Mutating a nanobody against a NifU C-terminal domain-containing protein

The target is the NIF system FeS cluster assembly NifU C-terminal domain-containing protein from Campylobacterales, possibly just one domain of it.

Target sequence: MSETTTEKVDFDNMSVIQKINAVDKIIDEKIREFLHADGGDLDFIDLKETNGLTDIYISYVGACGSCASSGGTLTSIQRILNGQLETDNIRVYAV

Starting nanobody, numbered sequentially along the chain: QVQLVESGGGLVQPGRSLRLSCAASGYISRMSVMAWYRQAPGKQRELVASITVYGDTEYADSVKGRFTISRDNGKNTVYLQMNSLKPEDTAVYYCNVYGRDYWGQGTQVTVSS

Predicted starting complex, target first:
């Protein structure tokens, strides 16, 4: 595979399997570690696409769920996903 | 720590069917893409099939039309229905979350006349 010489990421054109896997992988690799540091975790609940936007639904788990309810953690998760996947089209919601 | 227990393998004649099961314990997100892999002697482990929580599937070309992946989202269980088995399907079969590196013992499938 020689994808290293072209666009790094084309999230907006991925299949649904590719989008789910890409989001799930970033959650596992980049996001869970800072939640684990606070004694918390999250569940990836749902992915829905509407008019070119990808809506990600998560649920917080464990002791530091109150940190997430302030909105700062949710904003950080959204920023990480959009940044890593090189898109502006991801929105993150807690359920 | 996620633990994966594969079962349902065995020795079967060509053309027969087997159904593999995978039970996972520990945390696995409902959204995680679940997959079956296989490793034949002297070969690298290869992806056989994958499935989303929504039922979207992908298959290796070598098994397309013969194998069906399914999952029970409520029980962290994934299955592989293997029809029209060929000697080339002989391998140890593993389940996992796609792209993860934690493996169970696998289940041996041997297709021989």
């Amino acid at each position: 595979m020689s994808e290293t010489t072209t666009e790094k990421v084309d999230f907006d054109n991925m299949s649904v399997i590719q989008k789910i896997n890409a989001v799930d992988k970033i959650i596992d690799e980049k996001i869970r570690e800072f939640l684990h540091a606070d004694g918390g975790d999250l569940d990836f609940i749902d992915l829905k696409e509407t008019n070119g936007l990808t809506d990600i639904y998560i649920s917080y788990v464990g002791a530091c769920g109150s940190c997430a309810s302030s909105g700062g953690t949710l904003t950080s998760i959204q920023r990480i996903l959009n940044g890593q996947l090189e898109t502006d089209n991801i929105r993150v919601y807690a359920v | 720590q996620v633990q994966l227990v594969e079962s349902g393998g065995g020795l079967v004649q060509p053309g027969r069917s087997l159904r593999l099961s995978c039970a996972a314990s520990g945390y696995i997100s409902r959204m995680s893409v679940m997959a079956w892999y296989r490793q034949a002697p002297g070969k690298q482990r290869e992806l056989v099939a994958s499935i989303t929580v929504y039922g979207d599937t992908e298959y290796a070309d070598s098994v397309k039309g013969r194998f069906t992946i399914s999952r029970d989202n409520g029980k962290n269980t994934v299955y592989l229905q293997m029809n029209s088995l060929k000697p080339e399907d002989t391998a140890v079969y593993y389940c996992n979350v796609y792209g993860r590196d934690y493996w169970g013992q696998g289940t041996q499938v041997t297709v021989s006349s």

Every structure and binding effect here is a computational prediction, not an experimental measurement.

Which binds the target more strongly, the R100D variant or its parent, the starting design? The parent is predicted to. In the binder's CDR3, R100 forms salt bridges with the target's helical residues D24 and D28. Aspartate puts a negative charge in front of these carboxylates, probably trading attraction for repulsion, and the variant cannot be placed reliably on the target.

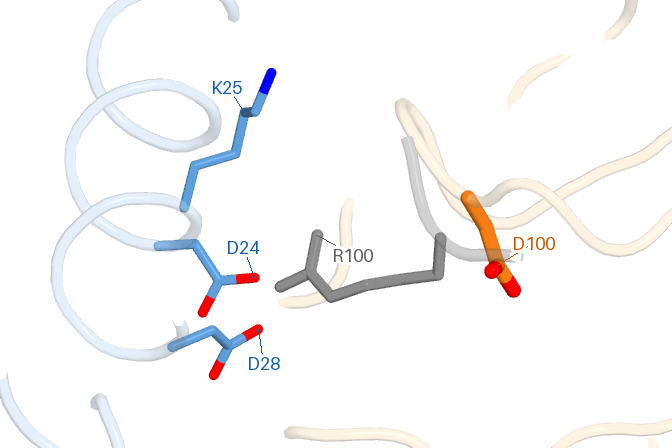
R100D near target D24, K25 and D28, with the old side chain in gray, the new one in orange and target residues in blue. Only one of the repeated predictions is pictured each time, with dashes for its possible hydrogen bonds; the text counts only contacts that most of the models share.

Is the E58Q variant likely to gain or lose affinity? Neither; predicted affinity holds, and the parent stays. Glutamate and glutamine at this CDR2 position both rest against the target's I17. They are similar in size and shape, which suggests that the charge matters little to this contact.

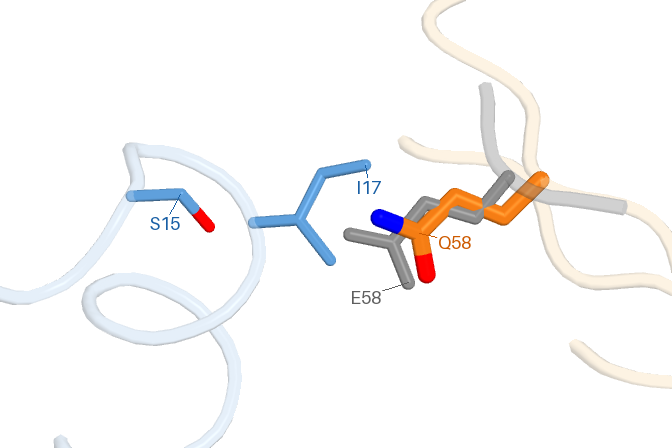
E58Q with target S15 and I17.

If Y54D is swapped in, does the binder hold the target any differently? Yes, it is predicted to lose hold. In CDR2, Y54 lies against the target's I20 and hydrogen bonds to D46 and the backbone of L47, linking helix and strand. The variant has no dependable bound structure, but aspartate lacks the ring and the reach of tyrosine and would bring a like charge toward D46.

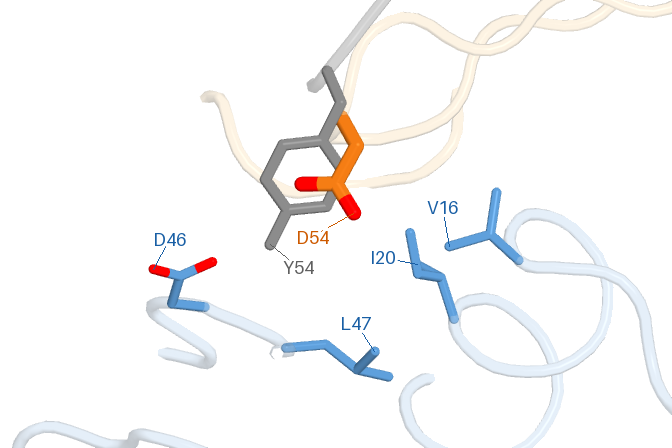
Y54D laid onto the parent's pose, with target V16, I20, D46 and L47.

What happens to binding when G99D is introduced? Predicted binding increases. Glycine at this CDR3 position makes no lasting contact, whereas aspartate leans against the target's K25 and forms a salt bridge with it. The gain plausibly comes from pairing with a positive charge that sits beside the acidic residues held by the binder's R100. G99D is carried forward into the new parent.

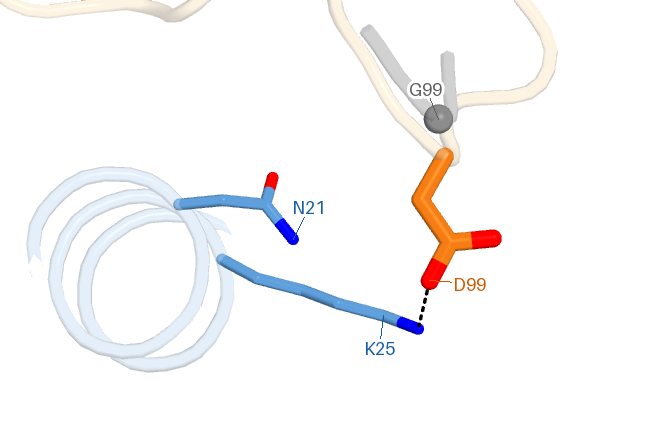
G99D with target N21 and K25.

How does S32D rank against this parent? The parent is predicted to bind far more strongly. The small hydroxyl of S32, in CDR1, hydrogen bonds to the target's D24. Aspartate normally cannot donate such a bond and would crowd one negative charge against another, a likely reason that no trustworthy complex emerges.

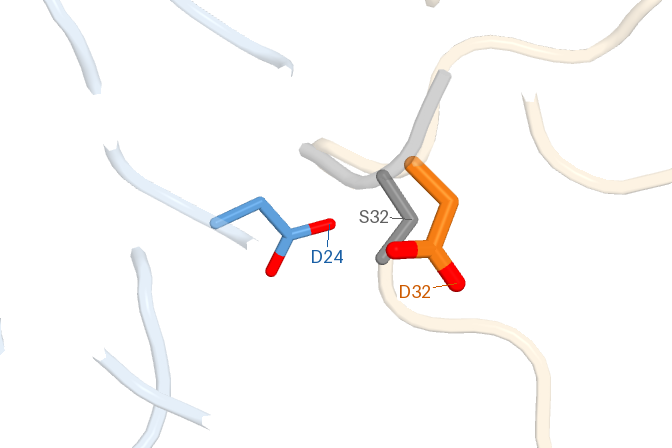
S32D with target D24.

Should R100L raise or lower affinity? A large loss is expected. In this parent, the binder's R100 forms salt bridges with the target's D24 and D28, hydrogen bonds to the backbone of D24, and lies along K25 and D28. Leucine offers hydrocarbon surface but none of the polar interactions, and the variant's placement is uncertain. Even without a repelling charge, giving up the arginine appears costly.

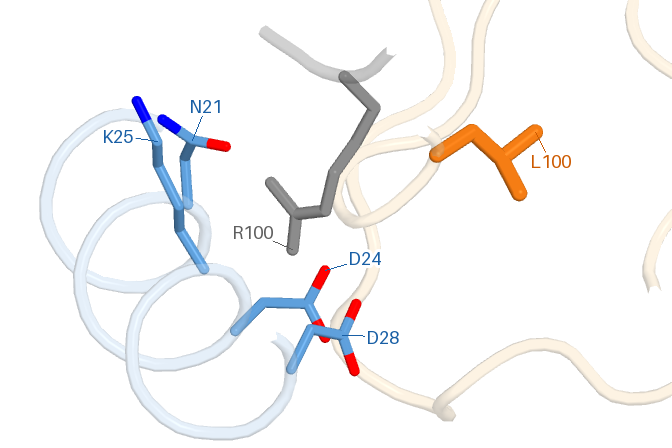
R100L laid onto the parent's pose, with target N21, D24, K25 and D28.

Does M31V change the binder's grip? Yes, the modelled grip weakens. M31, in CDR1, nestles between the target's helical I20 and its strand residues F44, I45, D46 and L47. Valine is also hydrophobic, but it is short and branches close to the backbone. It probably cannot fill the space that flexible methionine reaches, though the variant's binding geometry is too unsure to confirm this.

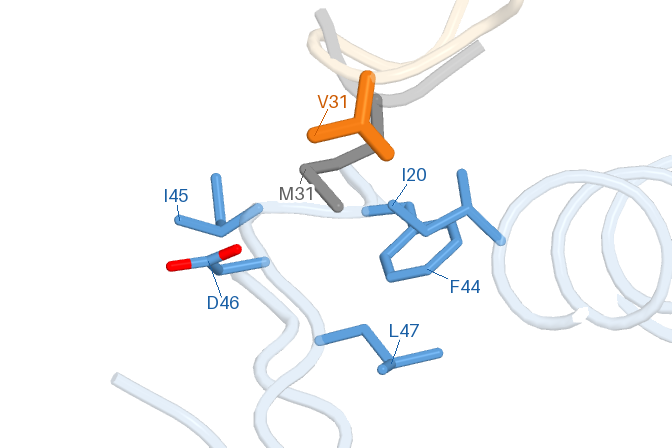
M31V with target I20, F44, I45, D46 and L47.

Suppose S50R is introduced. What happens to binding? Predicted binding falls sharply. S50, in CDR2, only grazes the target's I17, and the arginine variant finds no convincing way to sit on the target. A long, charged side chain may be hard to accommodate next to an isoleucine, which offers nothing to compensate the charge.

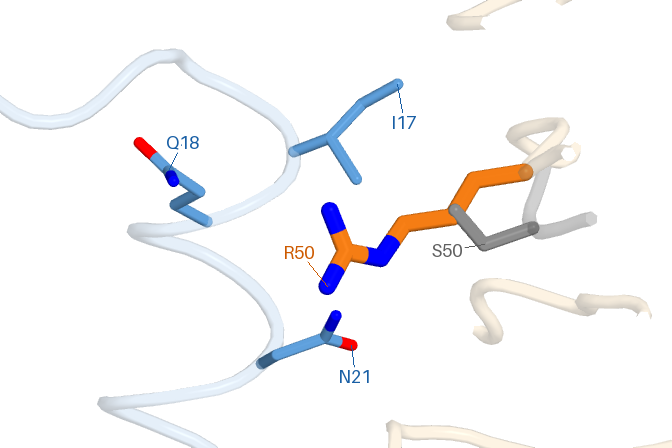
S50R with target I17, Q18 and N21.

Which is the stronger binder, S29T or the parent? The prediction favors the parent. In CDR1, S29 hydrogen bonds to the backbone of the target's F44. Threonine instead rests against F44 and hydrogen bonds to the target's D24. Elsewhere, the binder's V33 loses contact with target N21, its D56 leaves target V16, and its R100 loses the bond to the D24 backbone. The added methyl group seems to shift the fit at a cost that the new contacts do not repay.

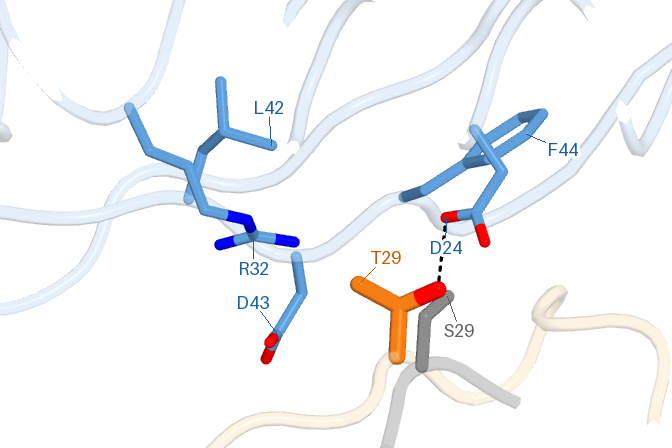
S29T with target D24, R32, L42, D43 and F44.

Is R100Q likely to gain or lose affinity? It is predicted to lose a great deal. Glutamine can donate hydrogen bonds, but it is shorter than arginine and neutral, so it cannot reproduce the salt bridges to the target's D24 and D28. Its complex is again poorly defined. With acidic, nonpolar and neutral polar replacements all faring worse, the position appears to need a positive charge with long reach.

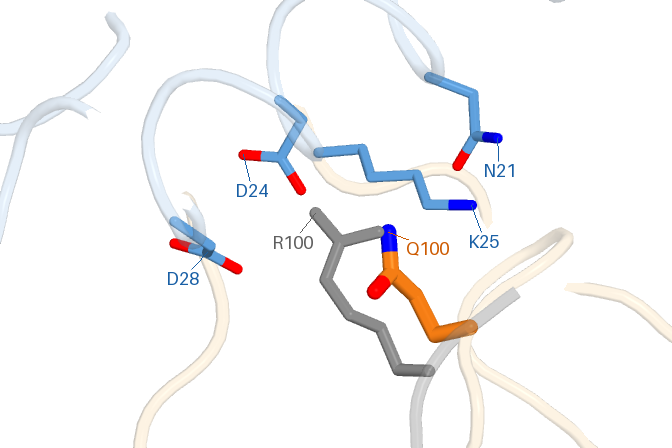
R100Q with target N21, D24, K25 and D28.

With S50L swapped in, does the binder hold on any differently? Yes, it is predicted to hold on better. Where serine only brushed the target's I17, leucine sits firmly against it. Set beside S50R, this suggests that there is room for a larger side chain if it is nonpolar and of moderate length.

CDR1 also readjusts. The binder's S29 gains a hydrogen bond to target R32 and contact with F44, and the backbone of its R30 bonds to target D43. Meanwhile, its Y27 loses a bond to D43 and its V33 withdraws from target I17 and N21. S50L joins G99D in the parent.

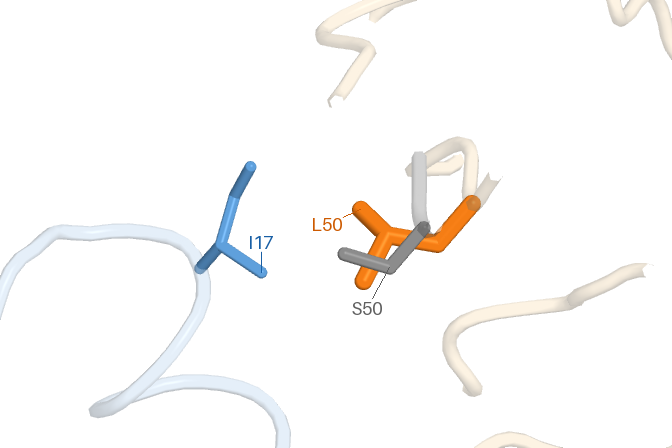
S50L with target I17.

What does V33R do to binding? Computed binding drops steeply. V33, in CDR1, makes a compact hydrophobic contact with the target's I20. Arginine would force a much longer, charged group against this part of the helix, which may be why no credible bound arrangement is found.

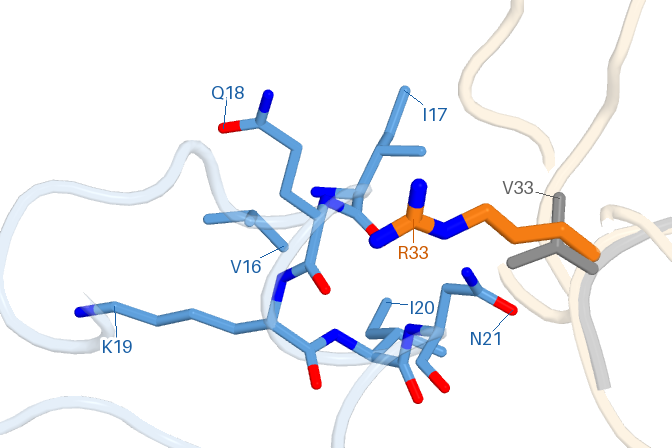
V33R laid onto the parent's pose, with target V16, I17, Q18, K19, I20 and N21.

Between Y98S and the parent, which binds more strongly? The parent, by a wide predicted margin. The CDR3 residue Y98 lies against the target's N21, while serine gives up that contact and hydrogen bonds to target D24. The binder's V33 regains target I17 and N21 and its E58 bonds to target S15, but the S29 and R30 contacts that arrived with S50L disappear. The new interactions apparently cannot replace the broad surface of an aromatic ring.

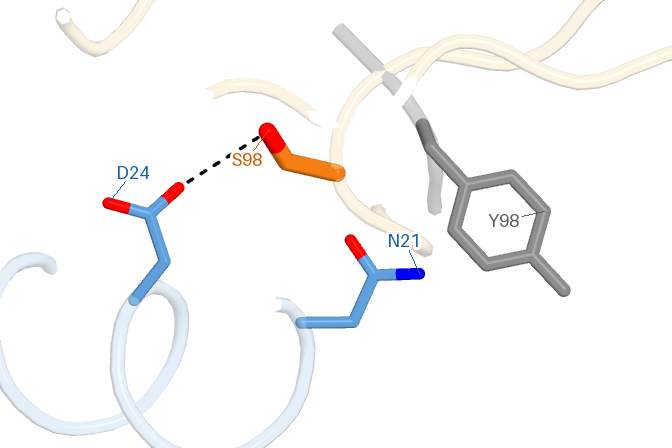
Y98S with target N21 and D24.

Would S32Y be expected to gain or lose affinity? It is expected to lose affinity. Tyrosine lies across the target's D24 and D28 and hydrogen bonds to D28, but the serine's bond to D24 is gone. The binder's V33 picks up target I17, while the recent contacts of its S29 and R30 are lost. Taken with S32D, this suggests that the site suits a small, neutral hydrogen bond donor better than either charge or bulk.

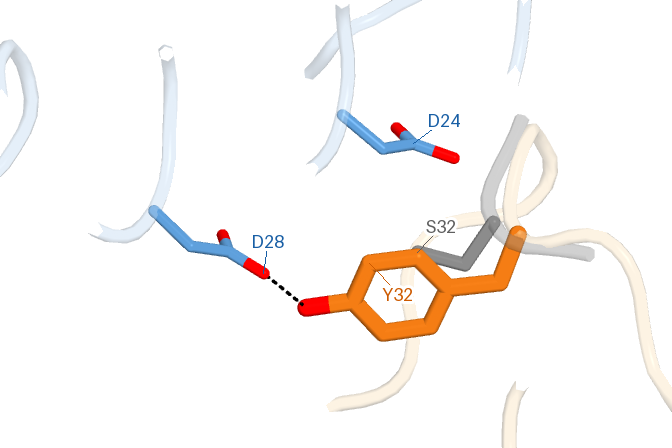
S32Y with target D24 and D28.

Does swapping in T52S alter the binder's hold? Yes, the predicted hold improves. T52, in CDR2, presses against the target's I17, whereas serine only skims I17 and I20. The binder's V33 regains target I17 and N21, and its Y27 again bonds to target D43, while the S29 and R30 contacts gained with S50L go. Removing a methyl group may let neighboring residues settle, but similar shifts accompanied weaker variants, so the contacts do not fully explain the gain. T52S is kept in the parent.

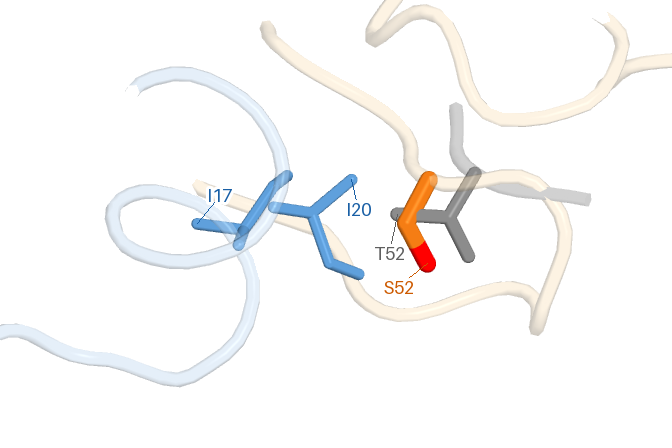
T52S with target I17 and I20.

If Y54R is introduced, what happens to binding? Predicted binding decreases. Arginine keeps the hydrogen bond to the backbone of the target's L47 but loses the tyrosine's contact with I20 and its bond to D46, and no salt bridge to D46 appears. The binder's R30 also loses its bond to the target's I45 backbone, while its S29 gains one to target D24. Since neither charge helps at position 54, the combination of ring and hydroxyl is probably what counts.

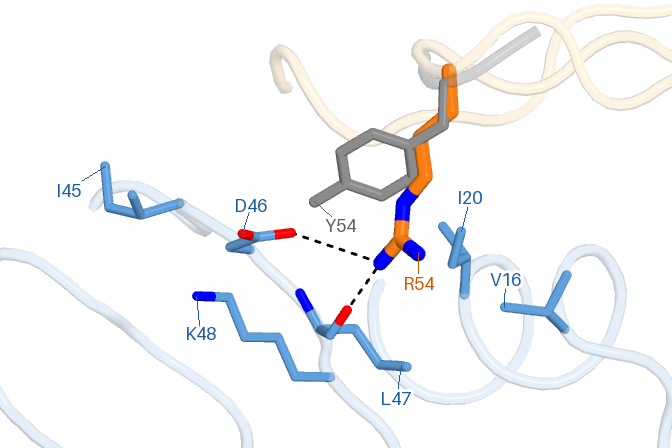
Y54R with target V16, I20, I45, D46, L47 and K48.

The best design overall is S50L+T52S+G99D. It is predicted to bind far more strongly than the starting nanobody, and its interface is modelled with moderate confidence.

Final sequence: QVQLVESGGGLVQPGRSLRLSCAASGYISRMSVMAWYRQAPGKQRELVALISVYGDTEYADSVKGRFTISRDNGKNTVYLQMNSLKPEDTAVYYCNVYDRDYWGQGTQVTVSS

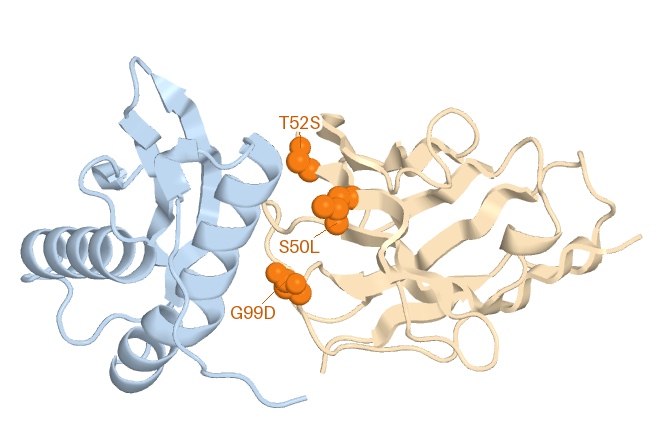
The whole final complex, with the target in pale blue, the binder in pale orange and the side chains that differ from the start as orange spheres.

What, then, does this target want from a binder? Along the polar stretch of its helix, the predictions favor complementary charges: arginine at binder position 100 for target D24 and D28, and aspartate at 99 near target K25. In the final model, D99 rests against K25 and hydrogen bonds to target N21, so its earlier salt bridge may not be the whole explanation. They also favor a small hydroxyl at binder position 32 for D24, and an aromatic ring at 98 against N21.

Around the target's I17 and I20, the predictions favor well-fitted nonpolar side chains, with leucine at binder position 50, valine at 33 and a small serine alongside at 52. The binder's M31 and Y54 span the gap from I20 to the target's strand, where its Y27 and R30 add hydrogen bonds, although those two were never varied. Serine is preferred to threonine at 29, and position 58 accepts glutamate or glutamine.

The predictions disfavor acidic side chains facing the target's aspartates, arginine crowded against its isoleucines, extra bulk at binder position 32, and the replacements tried for the binder's M31, Y54, Y98 and R100. A new contact is no guarantee of better predicted binding, since it can come at the expense of a better one.